# Nanobody contacts on a cupin domain-containing protein

The target is a cupin domain-containing protein from Alphaproteobacteria, possibly one domain of a longer chain. Its binding site combines strands, loops and a short helical stretch. The binder is a nanobody (VHH), numbered sequentially along the chain rather than by an antibody scheme.

Target sequence: MPPPKRRRHDDAPVLARFPLHLGRRSRALPQPEFTGMEWYAAYFERHASDGDDAWIAQQFSFSESWTSCERHPLGDEAVICASGEITLIQELPDGPRKIDLRAGDYAVNPRGVWHTADVSGRATALFITAGRGTEHRPR

Starting nanobody: DVQLQASGGGSVQAGGSLRLSCVASQNISDFYDFGWYRQVPGSQRERVALIFLPAEVYAGSVEGRFTISRDNAKNSIYLQMNNLKPEDSAVYYCRASTKKAYWGQGTQVTVSS

Predicted complex (target, then binder):
């Protein structure tokens, strides 16, 4: 009989699977395991009382360049490269800005700025995002 | 109204490989995420792998052994399963979502030691 698959969250959670909510009054609250787009609807409802004054920290890995652009109209996003290489591309009023990120480097996607990324090989980054109202479009 | 058709299950010895396929009835570029789940009788479905465009996320028990991928031209999502273990035996389901989740029919994977 295999061991139970469910574990208590009092073990150190892996950020790649269990996002971290950074809420009002400097509260840091581990979240349920990430399951995709529908996870965000439950997350924002769960923390509605924090309004626009909250951030979500997530870790994602990538094997290919992004095919879409994103923007975060209600706050900034910090992107921290943990491994590999990422070229962040921001659509600024005076033209695109490219930022090469290697492990340990970071950049900020300012609120309202459309951005995307190129990835060669495999890369991992941490995203600290004011994510309410996030918009997507094709690249 | 979206249909997903999963296939590629079967029986294999431990250490073997299988590749699951899931064909969507419409353009998969319209979805935000795609995933594979599995279920053993008497247990809840567990997430195995997810493409959350552009990221890939795996259950810890399969990381390094399973790879999810997609082919937009074929409206298909795949799960490459390597180094299979008896505990990987389950019915596997594909899933895709927008604001609403759509599920495929299951395909049985059986791994014998």
């Amino acid at each position: 009989m295999p061991p139970p698959k469910r574990r208590r969250h009092d073990d150190a959670p892996v950020l790649a699977r269990f996002p971290l909510h950074l809420g009002r009054r400097s509260r840091a609250l581990p979240q349920p395991e990430f399951t995709g787009m529908e996870w965000y609807a439950a997350y924002f409802e769960r923390h509605a009382s924090d309004g626009d004054d909250a951030w979500i920290a997530q870790q994602f890995s990538f094997s290919e360049s992004w095919t879409s652009c994103e923007r975060h109209p209600l706050g900034d996003e910090a992107v921290i490269c943990a491994s590999g290489e990422i070229t962040l591309i921001q659509e600024l009023p005076d033209g695109p800005r490219k930022i090469d990120l290697r492990a340990g480097d970071y950049a900020v996607n300012p609120r309202g700025v459309w951005h995307t990324a190129d990835v060669s090989g495999r890369a991992t980054a941490l995203f600290i995002t004011a994510g309410r109202g996030t918009e997507h479009r094709p690249r | 109204d979206v249909q997903l058709q999963a296939s590629g299950g079967g029986s294999v010895q431990a250490g073997g490989s299988l590749r699951l396929s899931c064909v969507a009835s419409q353009n998969i570029s319209d979805f935000y995420d795609f995933g594979w789940y599995r279920q053993v009788p008497g247990s809840q479905r567990e997430r195995v792998a997810l493409i959350f465009l552009p990221a890939e996320v795996y259950a810890g028990s399969v990381e390094g052994r399973f790879t999810i991928s997609r082919d937009n031209a074929k409206n298909s999502i795949y799960l490459q399963m390597n180094n299979l273990k008896p505990e990987d035996s389950a019915v596997y389901y594909c899933r895709a979502s927008t604001k609403k989740a759509y599920w495929g029919q299951g395909t049985q994977v059986t791994v014998s030691s």

Target Phe34, Met37, Tyr40, Phe60, Phe62 and Trp66 offer hydrophobic surface, with Glu33, Glu38, Glu64 and Arg122 supplying charge. The nanobody meets them mostly through CDR2, with additional contacts from CDR1, CDR3 and the framework.

All structures and binding effects here are computed, and none has been tested by experiment. Each variant is built on and compared with the reference, the best design up to that point. Mutations always refer to the nanobody.

## CDR2 and Asp33 of CDR1

E56V leaves predicted affinity about the same. In CDR2, Glu56 hydrogen-bonds to target Ser63 and forms a salt bridge with Arg122. Valine loses both but keeps the backbone-to-backbone hydrogen bond with target Ser61, suggesting that the side-chain contacts add little. The starting design remains the reference.

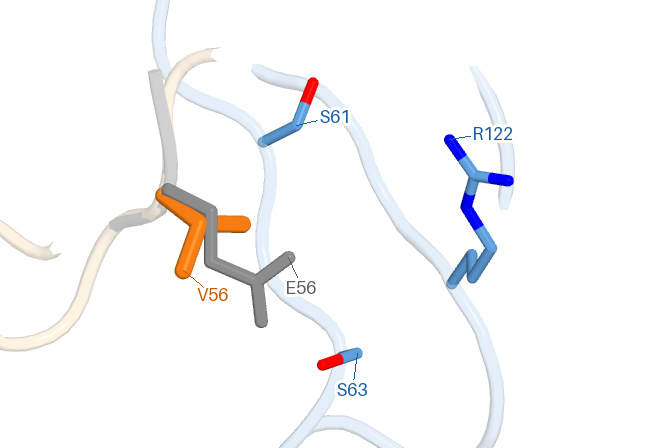
E56V beside target Ser61, Ser63 and Arg122, with the old side chain gray, the new one orange and target residues blue. Only one of the repeated predictions is pictured each time, with dashes for its possible hydrogen bonds; the description keeps to bonds found in a majority of the models.

D33A is predicted to diminish binding sharply. Asp33 in CDR1 hydrogen-bonds to the backbone of target Met37, which alanine's methyl group cannot do. The variant yields no reliable model of the complex, so this bond may help anchor the nanobody.

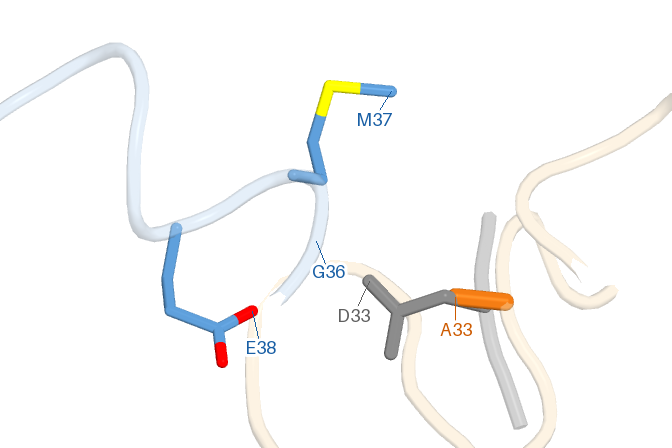
D33A near target Gly36, Met37 and Glu38.

With P54L+A55S, predicted affinity is essentially unchanged. In CDR2, Pro54 rests against target Phe62 and Trp66, whereas leucine lies against Glu64. Ser55 keeps alanine's packing on target Phe60 and Phe62 and adds a hydrogen bond to the Ser61 backbone, while the nanobody's Glu56 loses its bond to target Ser63. Gains and losses may cancel, and neither mutation is kept.

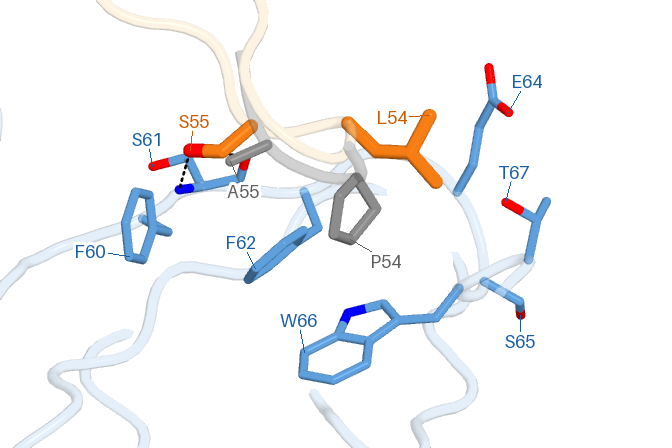
P54L+A55S with target Phe60, Ser61, Phe62, Glu64 and Trp66.

Predicted affinity falls steeply with A55I, and no dependable pose emerges. Ala55 sits against the rings of target Phe60 and Phe62. Since serine fits there in the preceding variant, the likely problem is that branched isoleucine needs too much room.

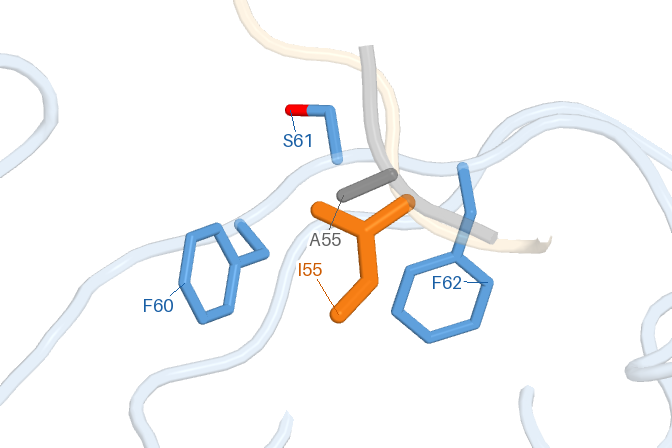
A55I beside target Phe60, Ser61 and Phe62.

D33G+F52D is predicted to diminish binding severely, leaving the placement of the nanobody uncertain. Glycine removes the side chain that bonds to target Met37. Aspartate replaces a CDR2 ring nestled among target Phe34, Gly36, Met37, Tyr40 and Phe60, a poor setting for a charge. Either mutation could account for the loss.

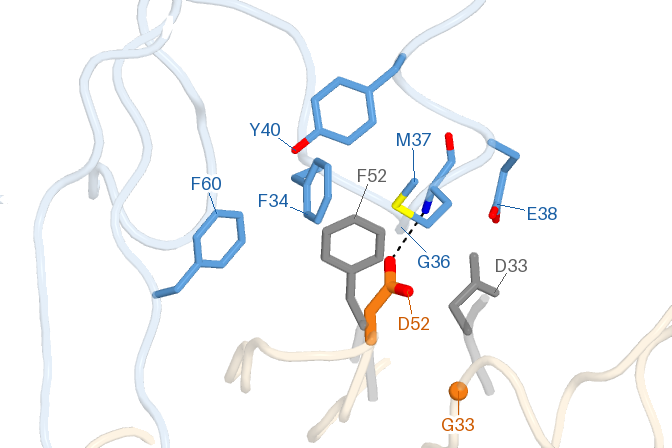
D33G+F52D with target Phe34, Gly36, Met37, Tyr40 and Phe60.

For D33P, predicted affinity again falls far, with no trustworthy pose. Proline cannot replace aspartate's hydrogen bond to the target Met37 backbone, and its ring may also distort CDR1.

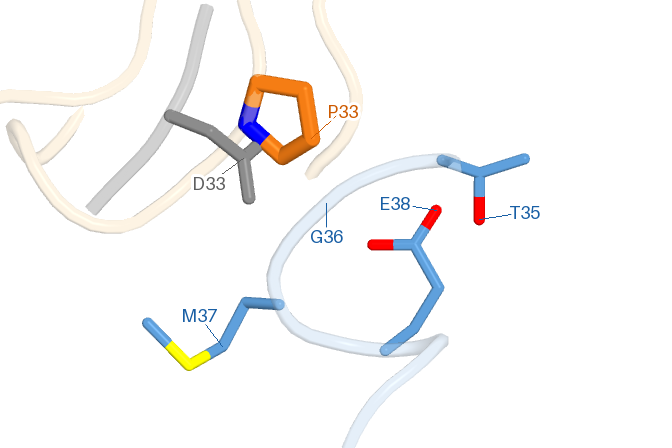
D33P near target Thr35, Gly36, Met37 and Glu38.

P54S is predicted to boost binding substantially. Serine gives up proline's contact with target Phe62, stays against Trp66 and gains a hydrogen bond to the Thr67 backbone. A small polar residue appears to suit this target loop, and removing proline may also let CDR2 settle differently. This variant becomes the reference.

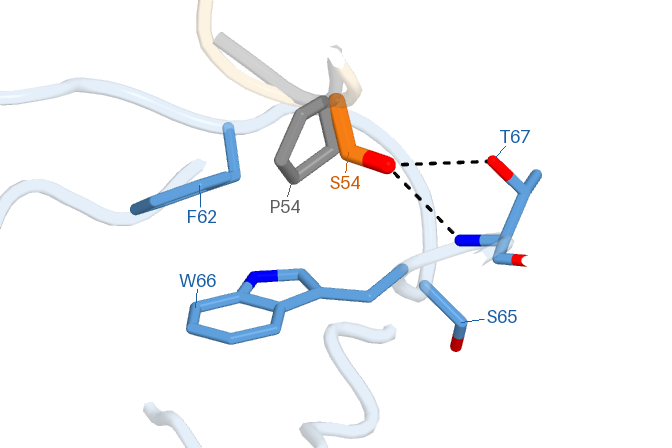
P54S with target Phe62, Ser65, Trp66 and Thr67.

S54T makes no real difference to predicted affinity. Threonine packs against target Trp66 and Glu64 but lacks the bond to Thr67. That bond is therefore unlikely to be the whole reason for serine's advantage over proline, unless the new packing compensates. Ser54 stays.

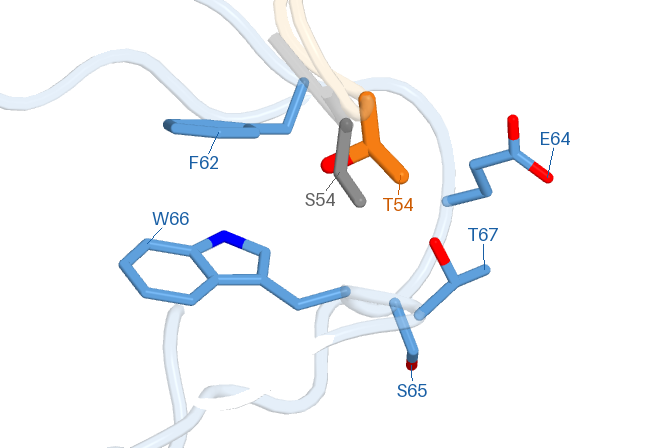
S54T with target Glu64, Ser65, Trp66 and Thr67.

## CDR3 and the target's hydrophobic patch

Predicted affinity holds steady with A59S+R95K. Ala59 in CDR2 only grazes target Arg17, and serine makes no lasting contact. In CDR3, lysine preserves arginine's salt bridge with target Glu38 and adds a hydrogen bond to the Thr35 backbone, while the nanobody's Ser97 also bonds to Glu38. The extra bonds bring no evident benefit, and the pair is set aside.

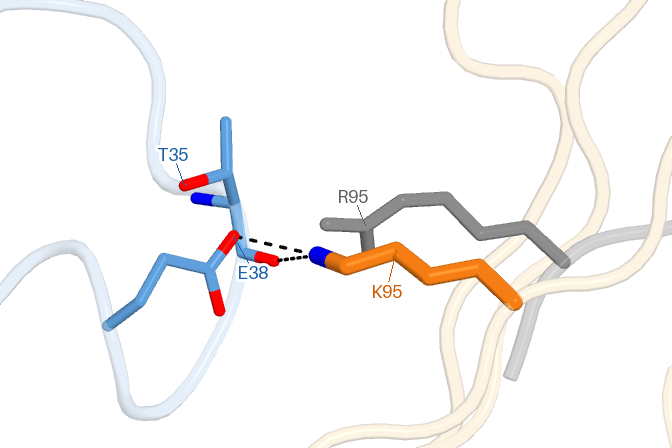
R95K beside target Thr35 and Glu38.

Predicted affinity rises with S97F. Ser97 in CDR3 has no persistent target contact in the reference, whereas phenylalanine reaches target Met37 and Glu38. The ring probably helps by covering the methionine and the nonpolar part of the glutamate side chain. Phe97 joins Ser54 in the new reference.

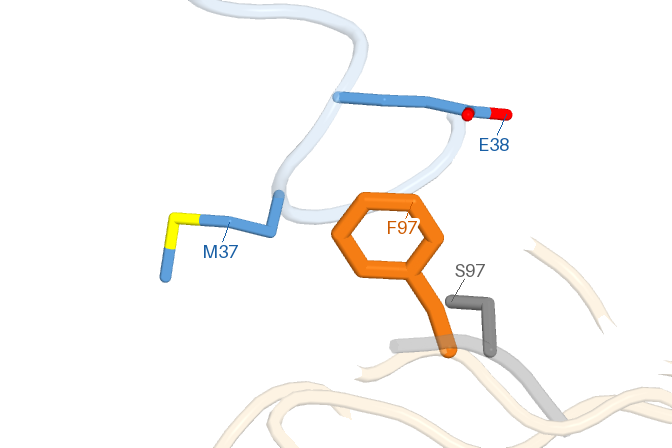
S97F beside target Met37 and Glu38.

F52G is predicted to diminish binding greatly. Glycine gives up all of the ring's packing on target Phe34, Gly36, Met37, Tyr40 and Phe60. Neighbors rearrange, with the nanobody's Leu53 touching target His136 and its Ser54 losing the bond to target Thr67. The new contacts apparently cannot make up for the uncovered hydrophobic patch.

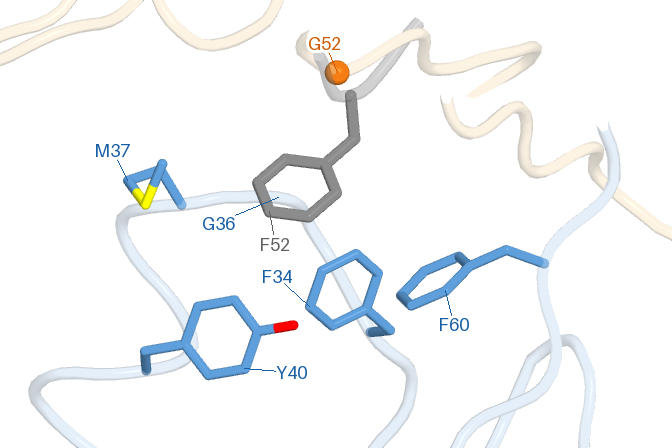
F52G with target Phe34, Gly36, Met37, Tyr40 and Phe60.

With Y32F+S54R, predicted affinity falls markedly. Phe32 in CDR1 keeps tyrosine's contact with target Met37 and adds His136. Arg54 forms a salt bridge with target Glu64 and bonds to Thr67, but loses serine's packing on Trp66 and its bond to the Thr67 backbone. Arginine may be too large here, although the missing tyrosine hydroxyl cannot be ruled out as a cause.

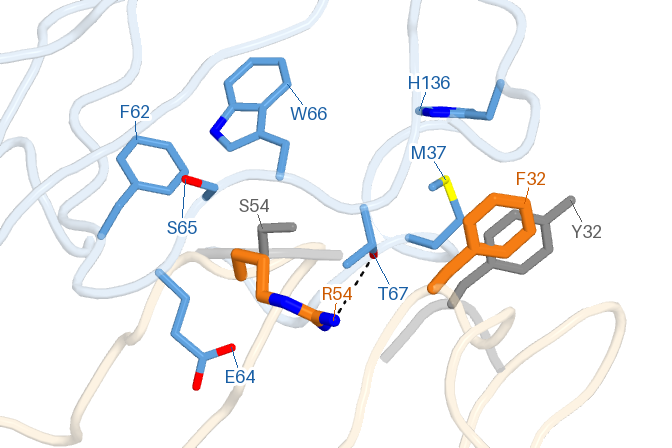
Y32F+S54R with target Met37, Glu64, Trp66, Thr67 and His136.

R95S has little effect on predicted affinity. Serine loses the salt bridge with target Glu38 and makes no stable contact of its own, while the nanobody's Asp33 gains packing on target Gly36. The bridge seems dispensable, perhaps because water competes for both charges. The reference keeps Arg95.

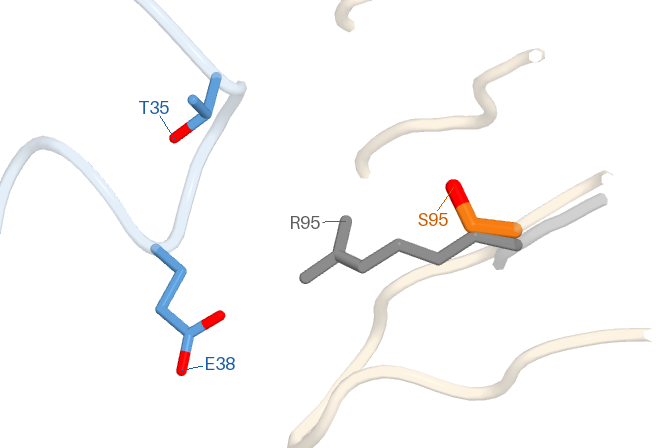
R95S near target Thr35 and Glu38.

## CDR1, CDR2 and their surroundings

F34I+T98R is predicted to boost binding. Neither position 34 in CDR1 nor position 98 in CDR3 consistently touches the target, before or after. Elsewhere, the nanobody's Leu53 gains contact with target His136, its framework Arg70 forms a salt bridge with target Glu64, and its Leu50 leaves target Phe34. The effect may be indirect and cannot be assigned to either mutation. Both enter the reference.

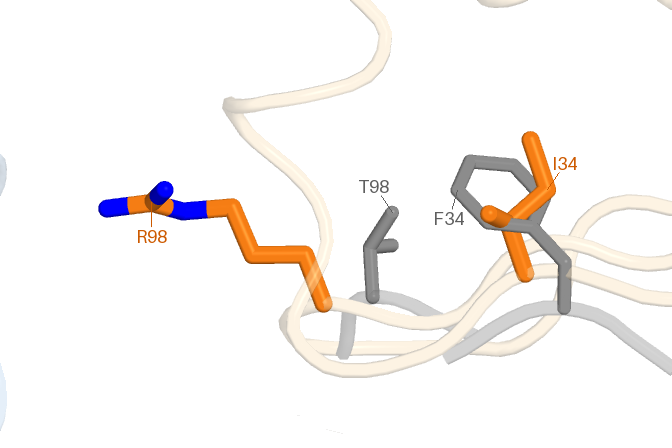
F34I+T98R, with no target residue close enough to be drawn.

Predicted affinity falls with D33T. Threonine retains the hydrogen bond to the target Met37 backbone and adds packing on Gly36, so the contacts alone do not explain the decline. A carboxylate may simply be the better acceptor here. Asp33 stays.

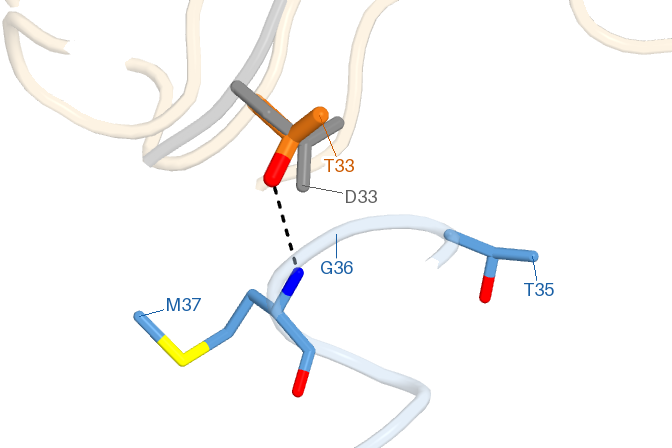
D33T beside target Thr35, Gly36 and Met37.

F52H+L53F leaves predicted affinity roughly level. Histidine still packs against target Phe34, Met37 and Phe60, though it loses Gly36 and Tyr40. Phe53 keeps leucine's contact with target His136 and extends to Met37, while the nanobody's Tyr32 loses contact with His136. Another aromatic ring seems acceptable at position 52, possibly helped by its larger neighbor. The reference is unchanged.

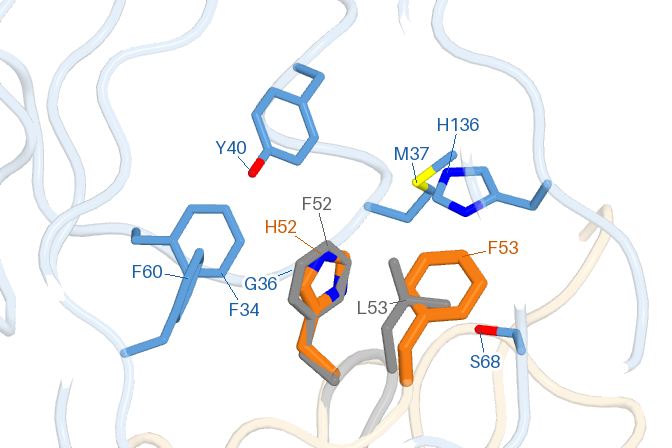
F52H+L53F with target Phe34, Met37, Tyr40, Phe60 and His136.

F52E+R95H is predicted to diminish binding heavily. Glutamate touches target Phe34, Gly36 and Met37 but loses the aromatic partners Tyr40 and Phe60, and His95 makes no salt bridge with target Glu38. Because R95S loses that bridge at little cost, the charge in the hydrophobic patch is the likelier cause, though this pair does not isolate it.

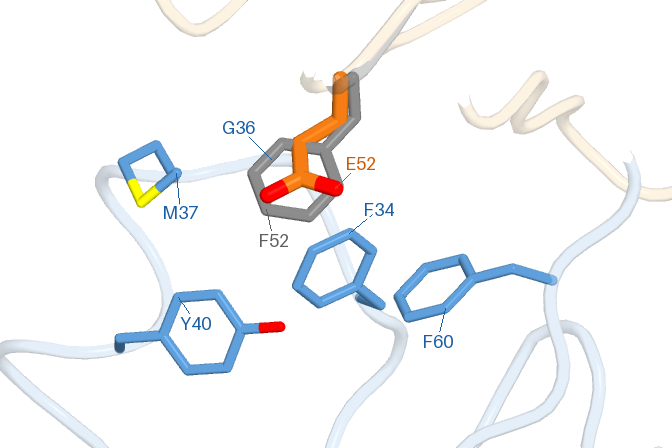
F52E with target Phe34, Gly36, Met37, Tyr40 and Phe60.

With L53G, predicted affinity falls. Glycine removes leucine's packing against target His136, and the nanobody's Tyr32 forms new hydrogen bonds to target Glu70 and His136. These apparently do not offset the lost packing or the extra flexibility that glycine may give CDR2. Leu53 stays.

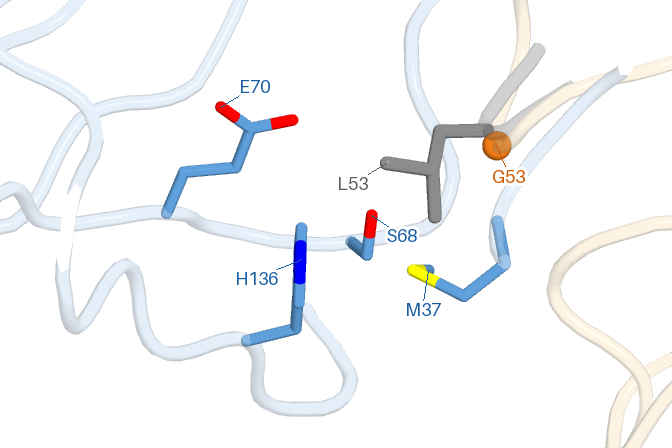
L53G near target Met37, Ser68, Glu70 and His136.

## The interface as a whole

The best design carries F34I+P54S+S97F+T98R. Its predicted affinity is far above that of the starting nanobody, and its interface is modeled with confidence.

Final nanobody: DVQLQASGGGSVQAGGSLRLSCVASQNISDFYDIGWYRQVPGSQRERVALIFLSAEVYAGSVEGRFTISRDNAKNSIYLQMNNLKPEDSAVYYCRAFRKKAYWGQGTQVTVSS

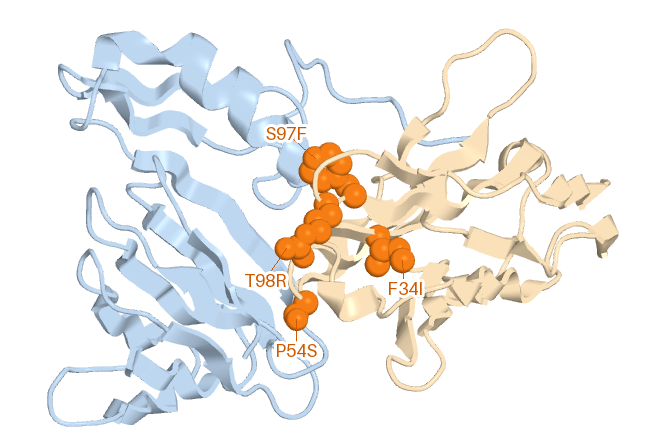
The final complex, with the target pale blue, the nanobody pale orange and side chains that differ from the start as orange spheres.

The predictions favor an aromatic ring at nanobody position 52, against target Phe34, Met37, Tyr40 and Phe60, and aspartate at 33, bonded to the target Met37 backbone. Position 54 suits serine or threonine beside target Trp66, and 55 needs a small side chain against target Phe60 and Phe62. Hydrophobic side chains are favored at 53, on target His136, and at 97, on target Met37 and Glu38. Ile34 and Arg98 help as a pair without directly touching the target.

The salt bridges from nanobody positions 56 and 95 each appear optional. The changes to avoid are replacing Asp33, putting glycine at 52 or 53, and adding branched bulk at 55. Acidic residues at 52 and arginine at 54 also look unfavorable, although they appear only alongside other mutations.